Researcher: The target is an ArsR family transcriptional regulator from Pseudomonadota.

Target sequence: MAINPNDHDLMSREEDISRASRSLKAMSHPLRLKILCTLGDQEVSVQDIVDAVGTSQSNISQHLAILRDKGILASRKDANKVYYRIADTRTLRLIGMMQEVFCSAAVS

Starting minibinder: DEEAEDVRAQGMLKALQVFQGVRRLRRAVRAGASRRAVRREKRRLRRELRRTFRAADAYLRRRFPDAQEIFRAFYEGIGRHIAAV

Predicted complex (target, then binder):
Amino acid sequence: MAINPNDHDLMSREEDISRASRSLKAMSHPLRLKILCTLGDQEVSVQDIVDAVGTSQSNISQHLAILRDKGILASRKDANKVYYRIADTRTLRLIGMMQEVFCSAAVS
Amino acid sequence: DEEAEDVRAQGMLKALQVFQGVRRLRRAVRAGASRRAVRREKRRLRRELRRTFRAADAYLRRRFPDAQEIFRAFYEGIGRHIAAV
């Protein structure tokens, strides 16, 4: 592969490549990818994430904790609810690109 | 399984690099690139995408068949974007 990492791609610096790789690694689990796509650039309660993704709350909570511990998500408590959002700017950009891939003129 | 996550992440990275190539091609079309140049670049992007997919797909199918659906959909999505240019 003759791709120059300093070319005009989003992976233009070695530091950006390393950080993108960590984000991509976290996203390479099907459930974590669904969670991240559900969140997008919004803050979402655990219950709403469960409803959108369609698996058990304990399974969702486990993956949310993994993503938070890696610094990809941040959480906030409000009364008896917990909310999550994507805190890492690189992850937000990657999710935006992936959402663009799934959207097309032919998809409705 | 950390090794499998690395293989998946690497495949996704290469596929996203192909998608960045699609974005570049869209800009070239808006800037007046010839139809011949566009067709040539579309063929190159498709070849790169297939190569990237074959490498990742063989590994994922063998080791993690339950993860394959999302990654296949991702590669197919990029293919649709190439075709739409």
């Amino acid at each position: 592969m003759a791709i120059n990492p300093n070319d005009h791609d989003l992976m233009s610096r070695e530091e950006d490549i390393s950080r993108a790789s960590r984000s991509l690694k976290a996203m390479s689990h099907p459930l974590r990818l669904k969670i991240l796509c559900t969140l997008g650039d919004q803050e979402v309660s655990v219950q709403d994430i469960v409803d959108a993704v369609g698996t058990s709350q304990s399974n969702i909570s486990q993956h949310l904790a993994i993503l938070r511990d890696k610094g990809i998500l941040a959480s906030r408590k409000d009364a008896n609810k917990v909310y999550y959002r994507i805190a890492d700017t690189r992850t937000l950009r990657l999710i935006g690109m992936m959402q663009e891939v799934f959207c097309s003129a032919a998809v409705s | 399984d950390e090794e499998a996550e690395d293989v998946r992440a690497q495949g996704m990275l290469k596929a996203l690099q192909v998608f960045q190539g699609v974005r570049r091609l869209r800009r070239a079309v808006r800037a007046g690139a010839s139809r011949r140049a566009v067709r040539r670049e579309k063929r190159r992007l498709r070849r790169e995408l297939r190569r990237t997919f074959r490498a990742a797909d063989a590994y994922l199918r063998r080791r993690f068949p339950d993860a394959q659906e999302i990654f296949r959909a991702f590669y197919e999505g990029i293919g649709r974007h190439i075709a739409a240019v």

Modeller: Every structure and effect on binding here is computed rather than measured, reflecting how a prediction model judges the interface.

Researcher: Does the binder mutation D66E favour binding or disfavour it?

Modeller: Neither, the prediction suggests. Both acids lack a lasting target contact at this helix 3 position, though binder Q20 gains a hydrogen bond to target D9. The starting design remains the running best.

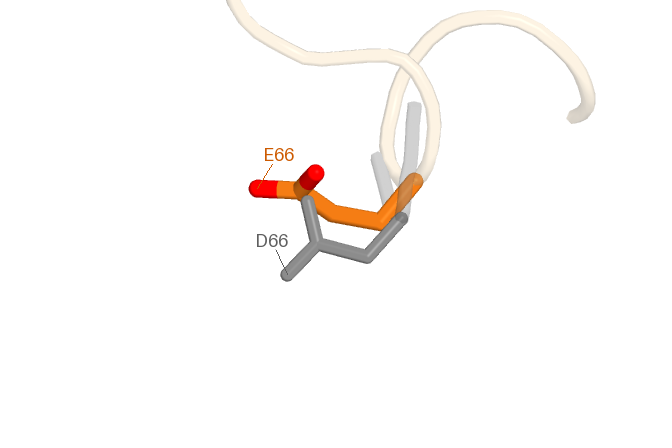
D66E, with the old side chain gray and the new orange; target residues, blue in other close-ups, are too distant to appear. In every panel, a dashed line is a polar contact in that particular model; the text follows the consensus of the predictions, so the two can differ.

Researcher: If A9Y and Q20L are made in helix 1, does binding suffer?

Modeller: No, it is predicted to hold steady. Tyrosine keeps alanine's contacts with target L24 and K25 and adds S21, while position 20 trades target D9 for M97. Neither mutation is kept.

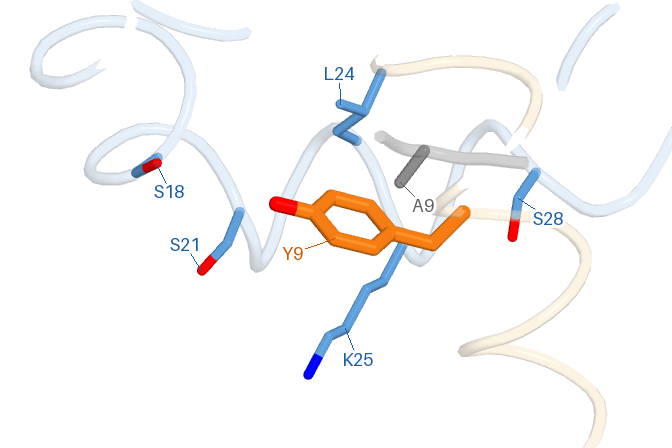
A9Y beside target S21, L24 and K25.

Researcher: Will R51F with F71L let the binder engage the target more strongly?

Modeller: No, about as strongly, as modelled. Position 51 in helix 2 has no steady target partner either way, and helix 3 loses only F71's glancing touch on target S28.

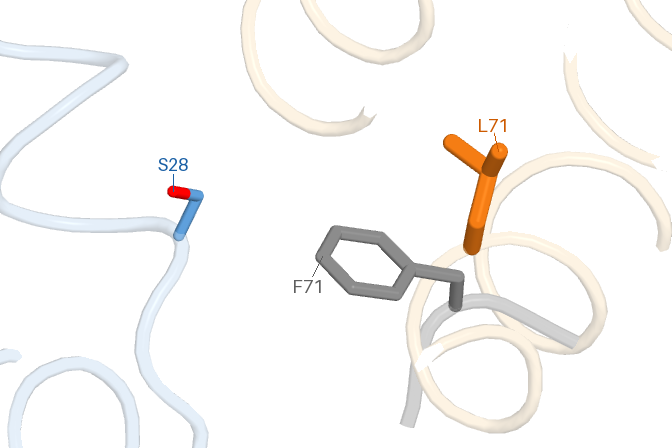
F71L near target S28.

Researcher: Is F74Y, in helix 3, favourable or unfavourable for binding?

Modeller: Unfavourable, by prediction. Phenylalanine nestles against target M98, V101 and F102. An added hydroxyl may be awkward among these nonpolar groups in this design, but the mutant cannot be placed reliably enough to tell.

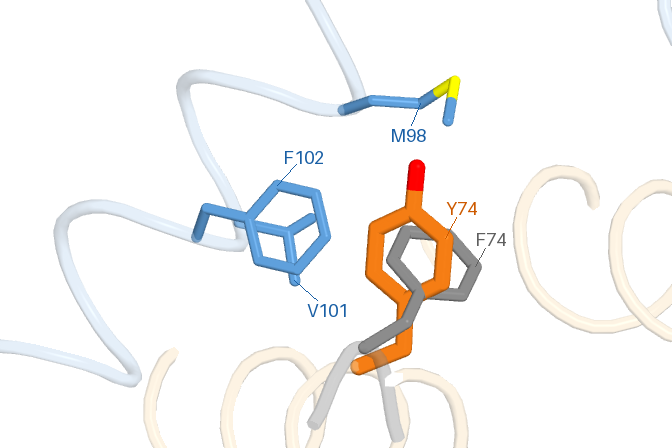
F74Y with target M98, V101 and F102.

Researcher: Would binding suffer with H81I, further along that helix?

Modeller: Yes, it is expected to. Histidine rests against target V101 and hydrogen bonds to the backbone of E100 and V101. Isoleucine's side chain cannot make such bonds, a plausible cause, although the mutant's pose is uncertain.

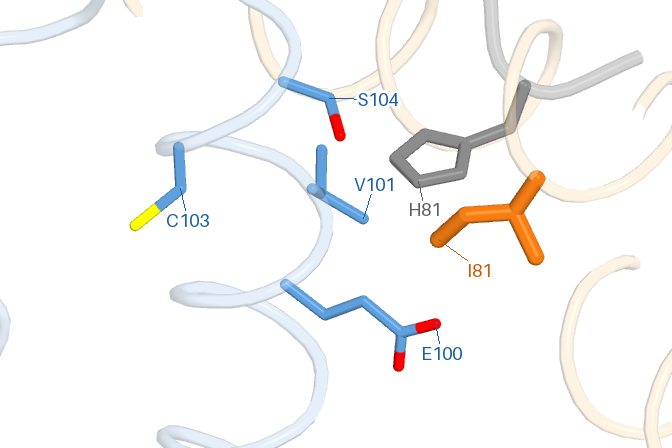
H81I near target E100, V101, C103 and S104.

Researcher: Will D6E in helix 1 strengthen the binder's hold?

Modeller: No, the computed hold is about the same. Either acid forms a salt bridge with target K25, while binder R23 loses contact with target M97. D6 stays.

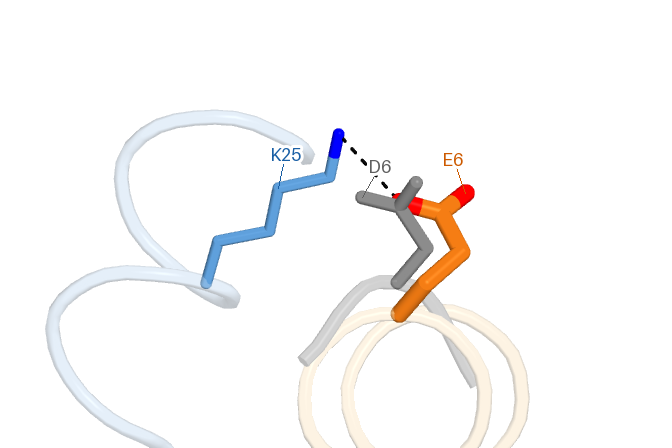
D6E beside target K25.

Researcher: Do E2Q and E5W together help binding or hinder it?

Modeller: They are predicted to hinder it. Early in helix 1, E2 forms a salt bridge with target K25, and E5 with target R32. Removing both charges may be the cost, but the mutant has no dependable pose, and neither mutation can be blamed alone.

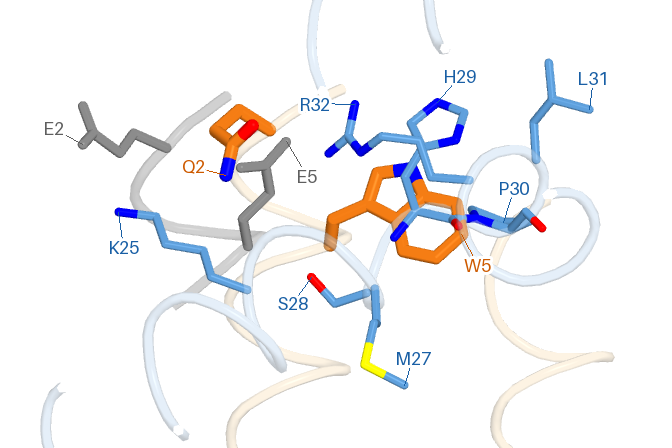
E2Q and E5W laid onto the earlier design's pose, near target K25, S28 and R32.

Researcher: If I78L is made in helix 3, is binding harmed?

Modeller: Yes, predicted binding falls sharply. Isoleucine lies against target V101. Leucine is equally large and nonpolar but branches further from the backbone, so this spot may depend on side-chain shape. The mutant's pose is too uncertain to confirm that, and I78 stays.

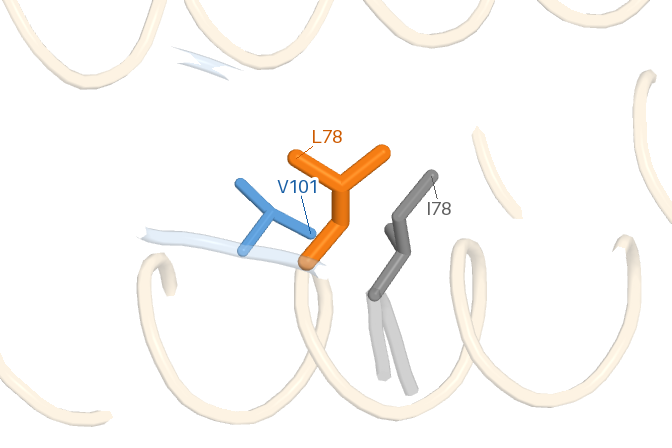
I78L beside target V101.

Researcher: Will E2R and D66Y make the binder engage more tightly?

Modeller: No, about as tightly, as modelled. Arginine gives up E2's bridge to target K25, position 66 still lacks a steady partner, and binder R23 gains a bridge to target D9. The E2 bridge seems dispensable here, but neither mutation is adopted.

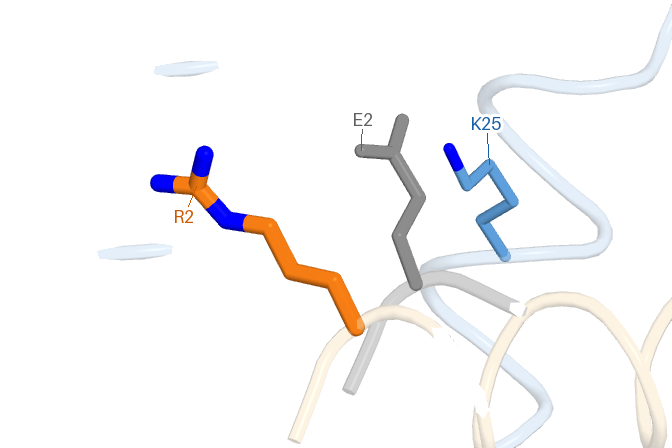
E2R near target K25.

Researcher: Does Q20A favour binding or disfavour it?

Modeller: Neither, the prediction says. Alanine loses glutamine's contact with target D9, and binder R23 leaves target M97, so those contacts appear to matter little. The running best is still the starting design.

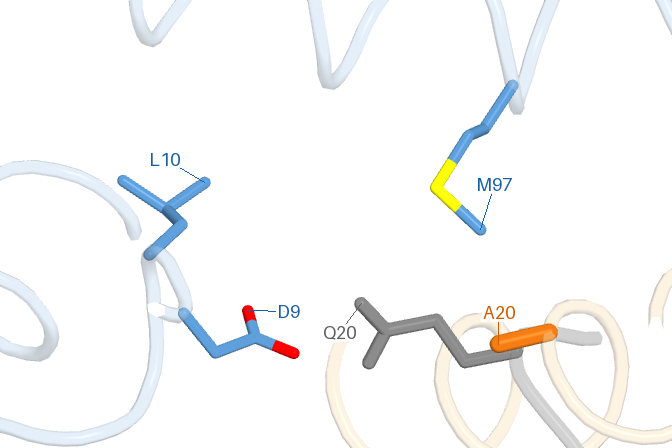
Q20A near target D9, L10 and M97.

Researcher: If R8F is made in helix 1, does binding suffer?

Modeller: No, predicted binding improves greatly, and this mutant becomes the running best. Arginine touches target S28 and hydrogen bonds to its backbone, whereas phenylalanine lies against L24, M27 and S28. Covering the nonpolar leucine and methionine plausibly outweighs the lost bond.

The pose also shifts, which may contribute. Binder F64 now meets target S28, and binder D66 meets target P30. Binder E5 loses its bridge to target R32, while binder A9 and M12 part from target K25 and M98, respectively.

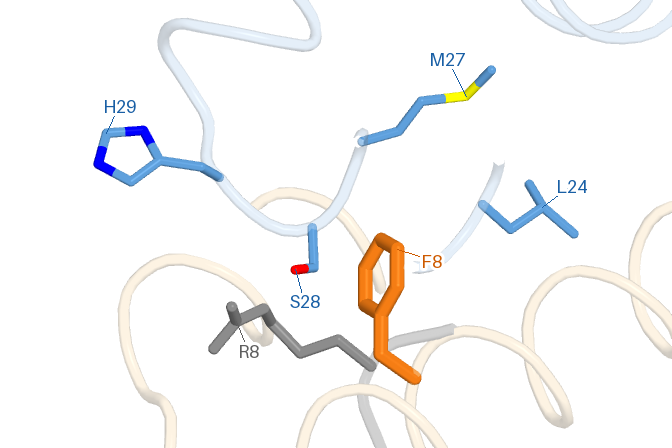
R8F with target L24, M27, S28 and H29.

Researcher: Will adding F64M and F74Y let that design engage more strongly?

Modeller: Yes, it is predicted to engage more strongly, and both join R8F in the running best. In the binder's loop, methionine only grazes target S28, where phenylalanine sits more closely. Y74 retains the contacts with target M98, V101 and F102. Elsewhere, binder A9 regains target K25, binder L16 reaches target M98, and binder F19 reaches target M97.

Helix 1 may therefore sit more snugly. Since F74Y alone sets the starting design back, its effect may depend on the shifted pose or on F64M, and neither new mutation earns separate credit.

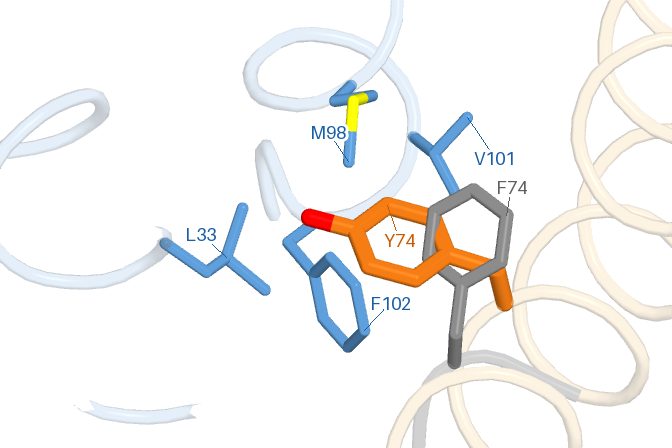
F74Y among target L33, M98, V101 and F102.

Researcher: Does F19L in helix 1 work for binding or against it?

Modeller: Heavily against it, as computed. Phenylalanine spans target M97, E100 and V101, but leucine reaches only M97. Binder L13, L16 and L25 also lose target I17, M98 and I3, respectively, although binder H81 settles against target E100. The broad ring seems to help seat the whole helix, so F19 stays.

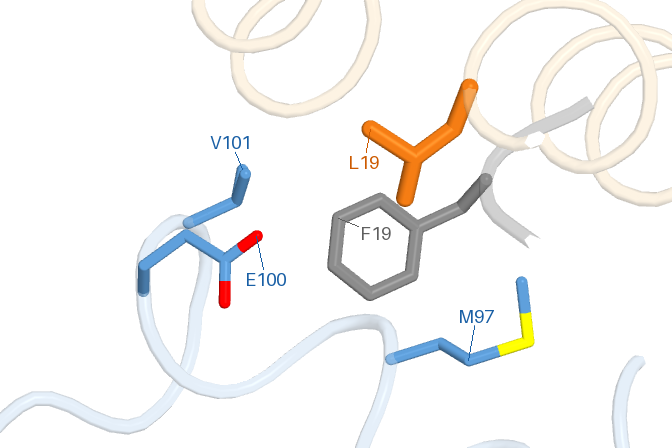
F19L beside target M97, E100 and V101.

Researcher: Would E41Y in helix 2 hurt binding?

Modeller: No, it holds steady, going by the prediction. Glutamate touches target I3, while tyrosine covers I3, N4 and P5 and hydrogen bonds to the N4 backbone. Extra contact with this terminal loop may be worth little if the loop is mobile. E41 is retained.

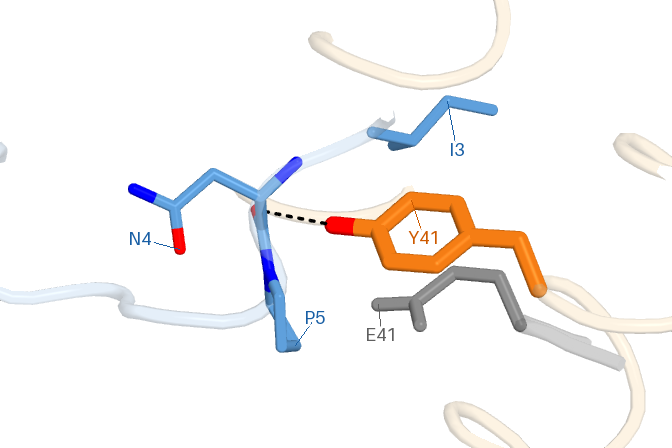
E41Y with target I3, N4 and P5.

Researcher: Will A9Y combined with R44V give the binder a stronger grip?

Modeller: No, the expected grip is far weaker. A9 sits against target L24 and K25, and R44 in helix 2 just brushes target P5. The mutant's placement is unreliable, so contacts cannot explain the drop. Tyrosine, tolerated alongside Q20L in the starting design, might lack room in the shifted pose, or valine might destabilise helix 2.

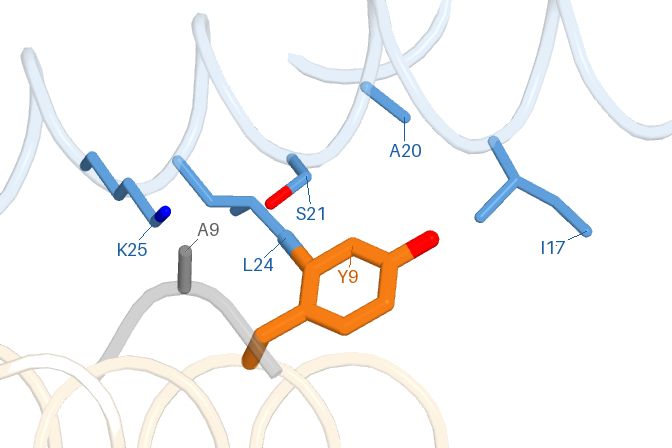
A9Y near target I17, A20, S21, L24 and K25.

Researcher: Does Q20K help binding or hinder it?

Modeller: Neither, it seems from the prediction. Glutamine now touches target L10 and M97, and lysine keeps only M97. Binder L25, A28 and E41 also let go of target I3, apparently at little cost. The running best stands.

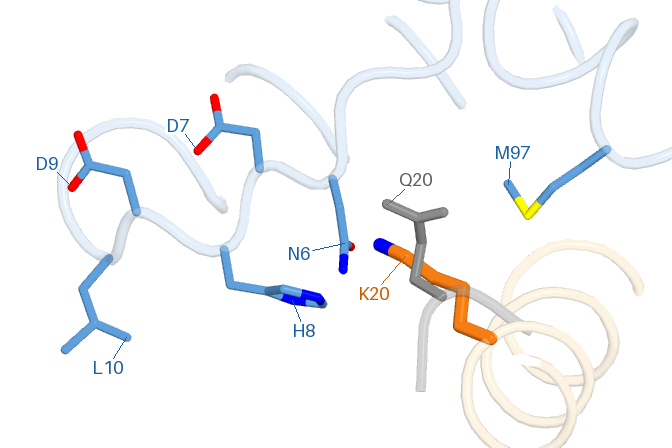
Q20K near target D7, D9, L10 and M97.

Researcher: Which design comes out best overall?

Modeller: The one carrying R8F, F64M and F74Y. It has a confidently modelled interface and is predicted to bind far better than the start.

Its sequence: DEEAEDVFAQGMLKALQVFQGVRRLRRAVRAGASRRAVRREKRRLRRELRRTFRAADAYLRRRMPDAQEIFRAYYEGIGRHIAAV

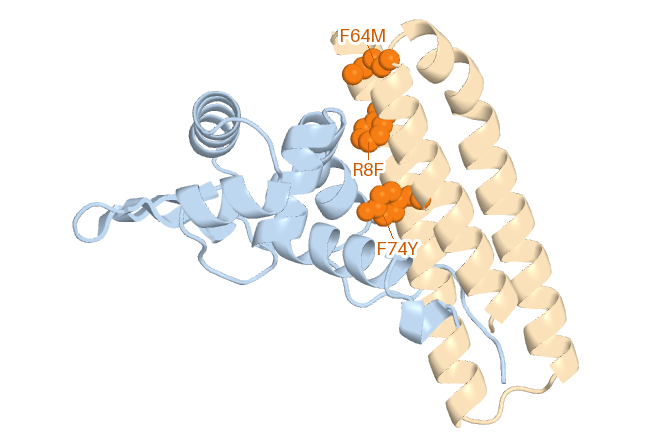
The whole final complex, with the target pale blue, the binder pale orange, and the R8F, F64M and F74Y side chains as orange spheres.

Researcher: What does this target want from a binder?

Modeller: The predictions favour nonpolar coverage of its helices by binder helices 1 and 3. They prefer phenylalanine at position 8, against target L24, M27 and S28, and at 19, across target M97, E100 and V101. An aromatic ring at 74 covers target M98, V101 and F102, with tyrosine supported only alongside binder F8 and M64. Position 81 suits histidine, which bonds to the target backbone, and 78 suits isoleucine against target V101.

Around that core, binder D6 pairs with target K25, and binder R23 and R26 with target E100. Position 6 accepts either acid, and position 20 tolerates varied side chains. The predictions argue against leucine at 19 or 78, isoleucine at 81, and the pairs E2Q with E5W and A9Y with R44V, while extra contact with the target's N-terminal loop brings no evident gain.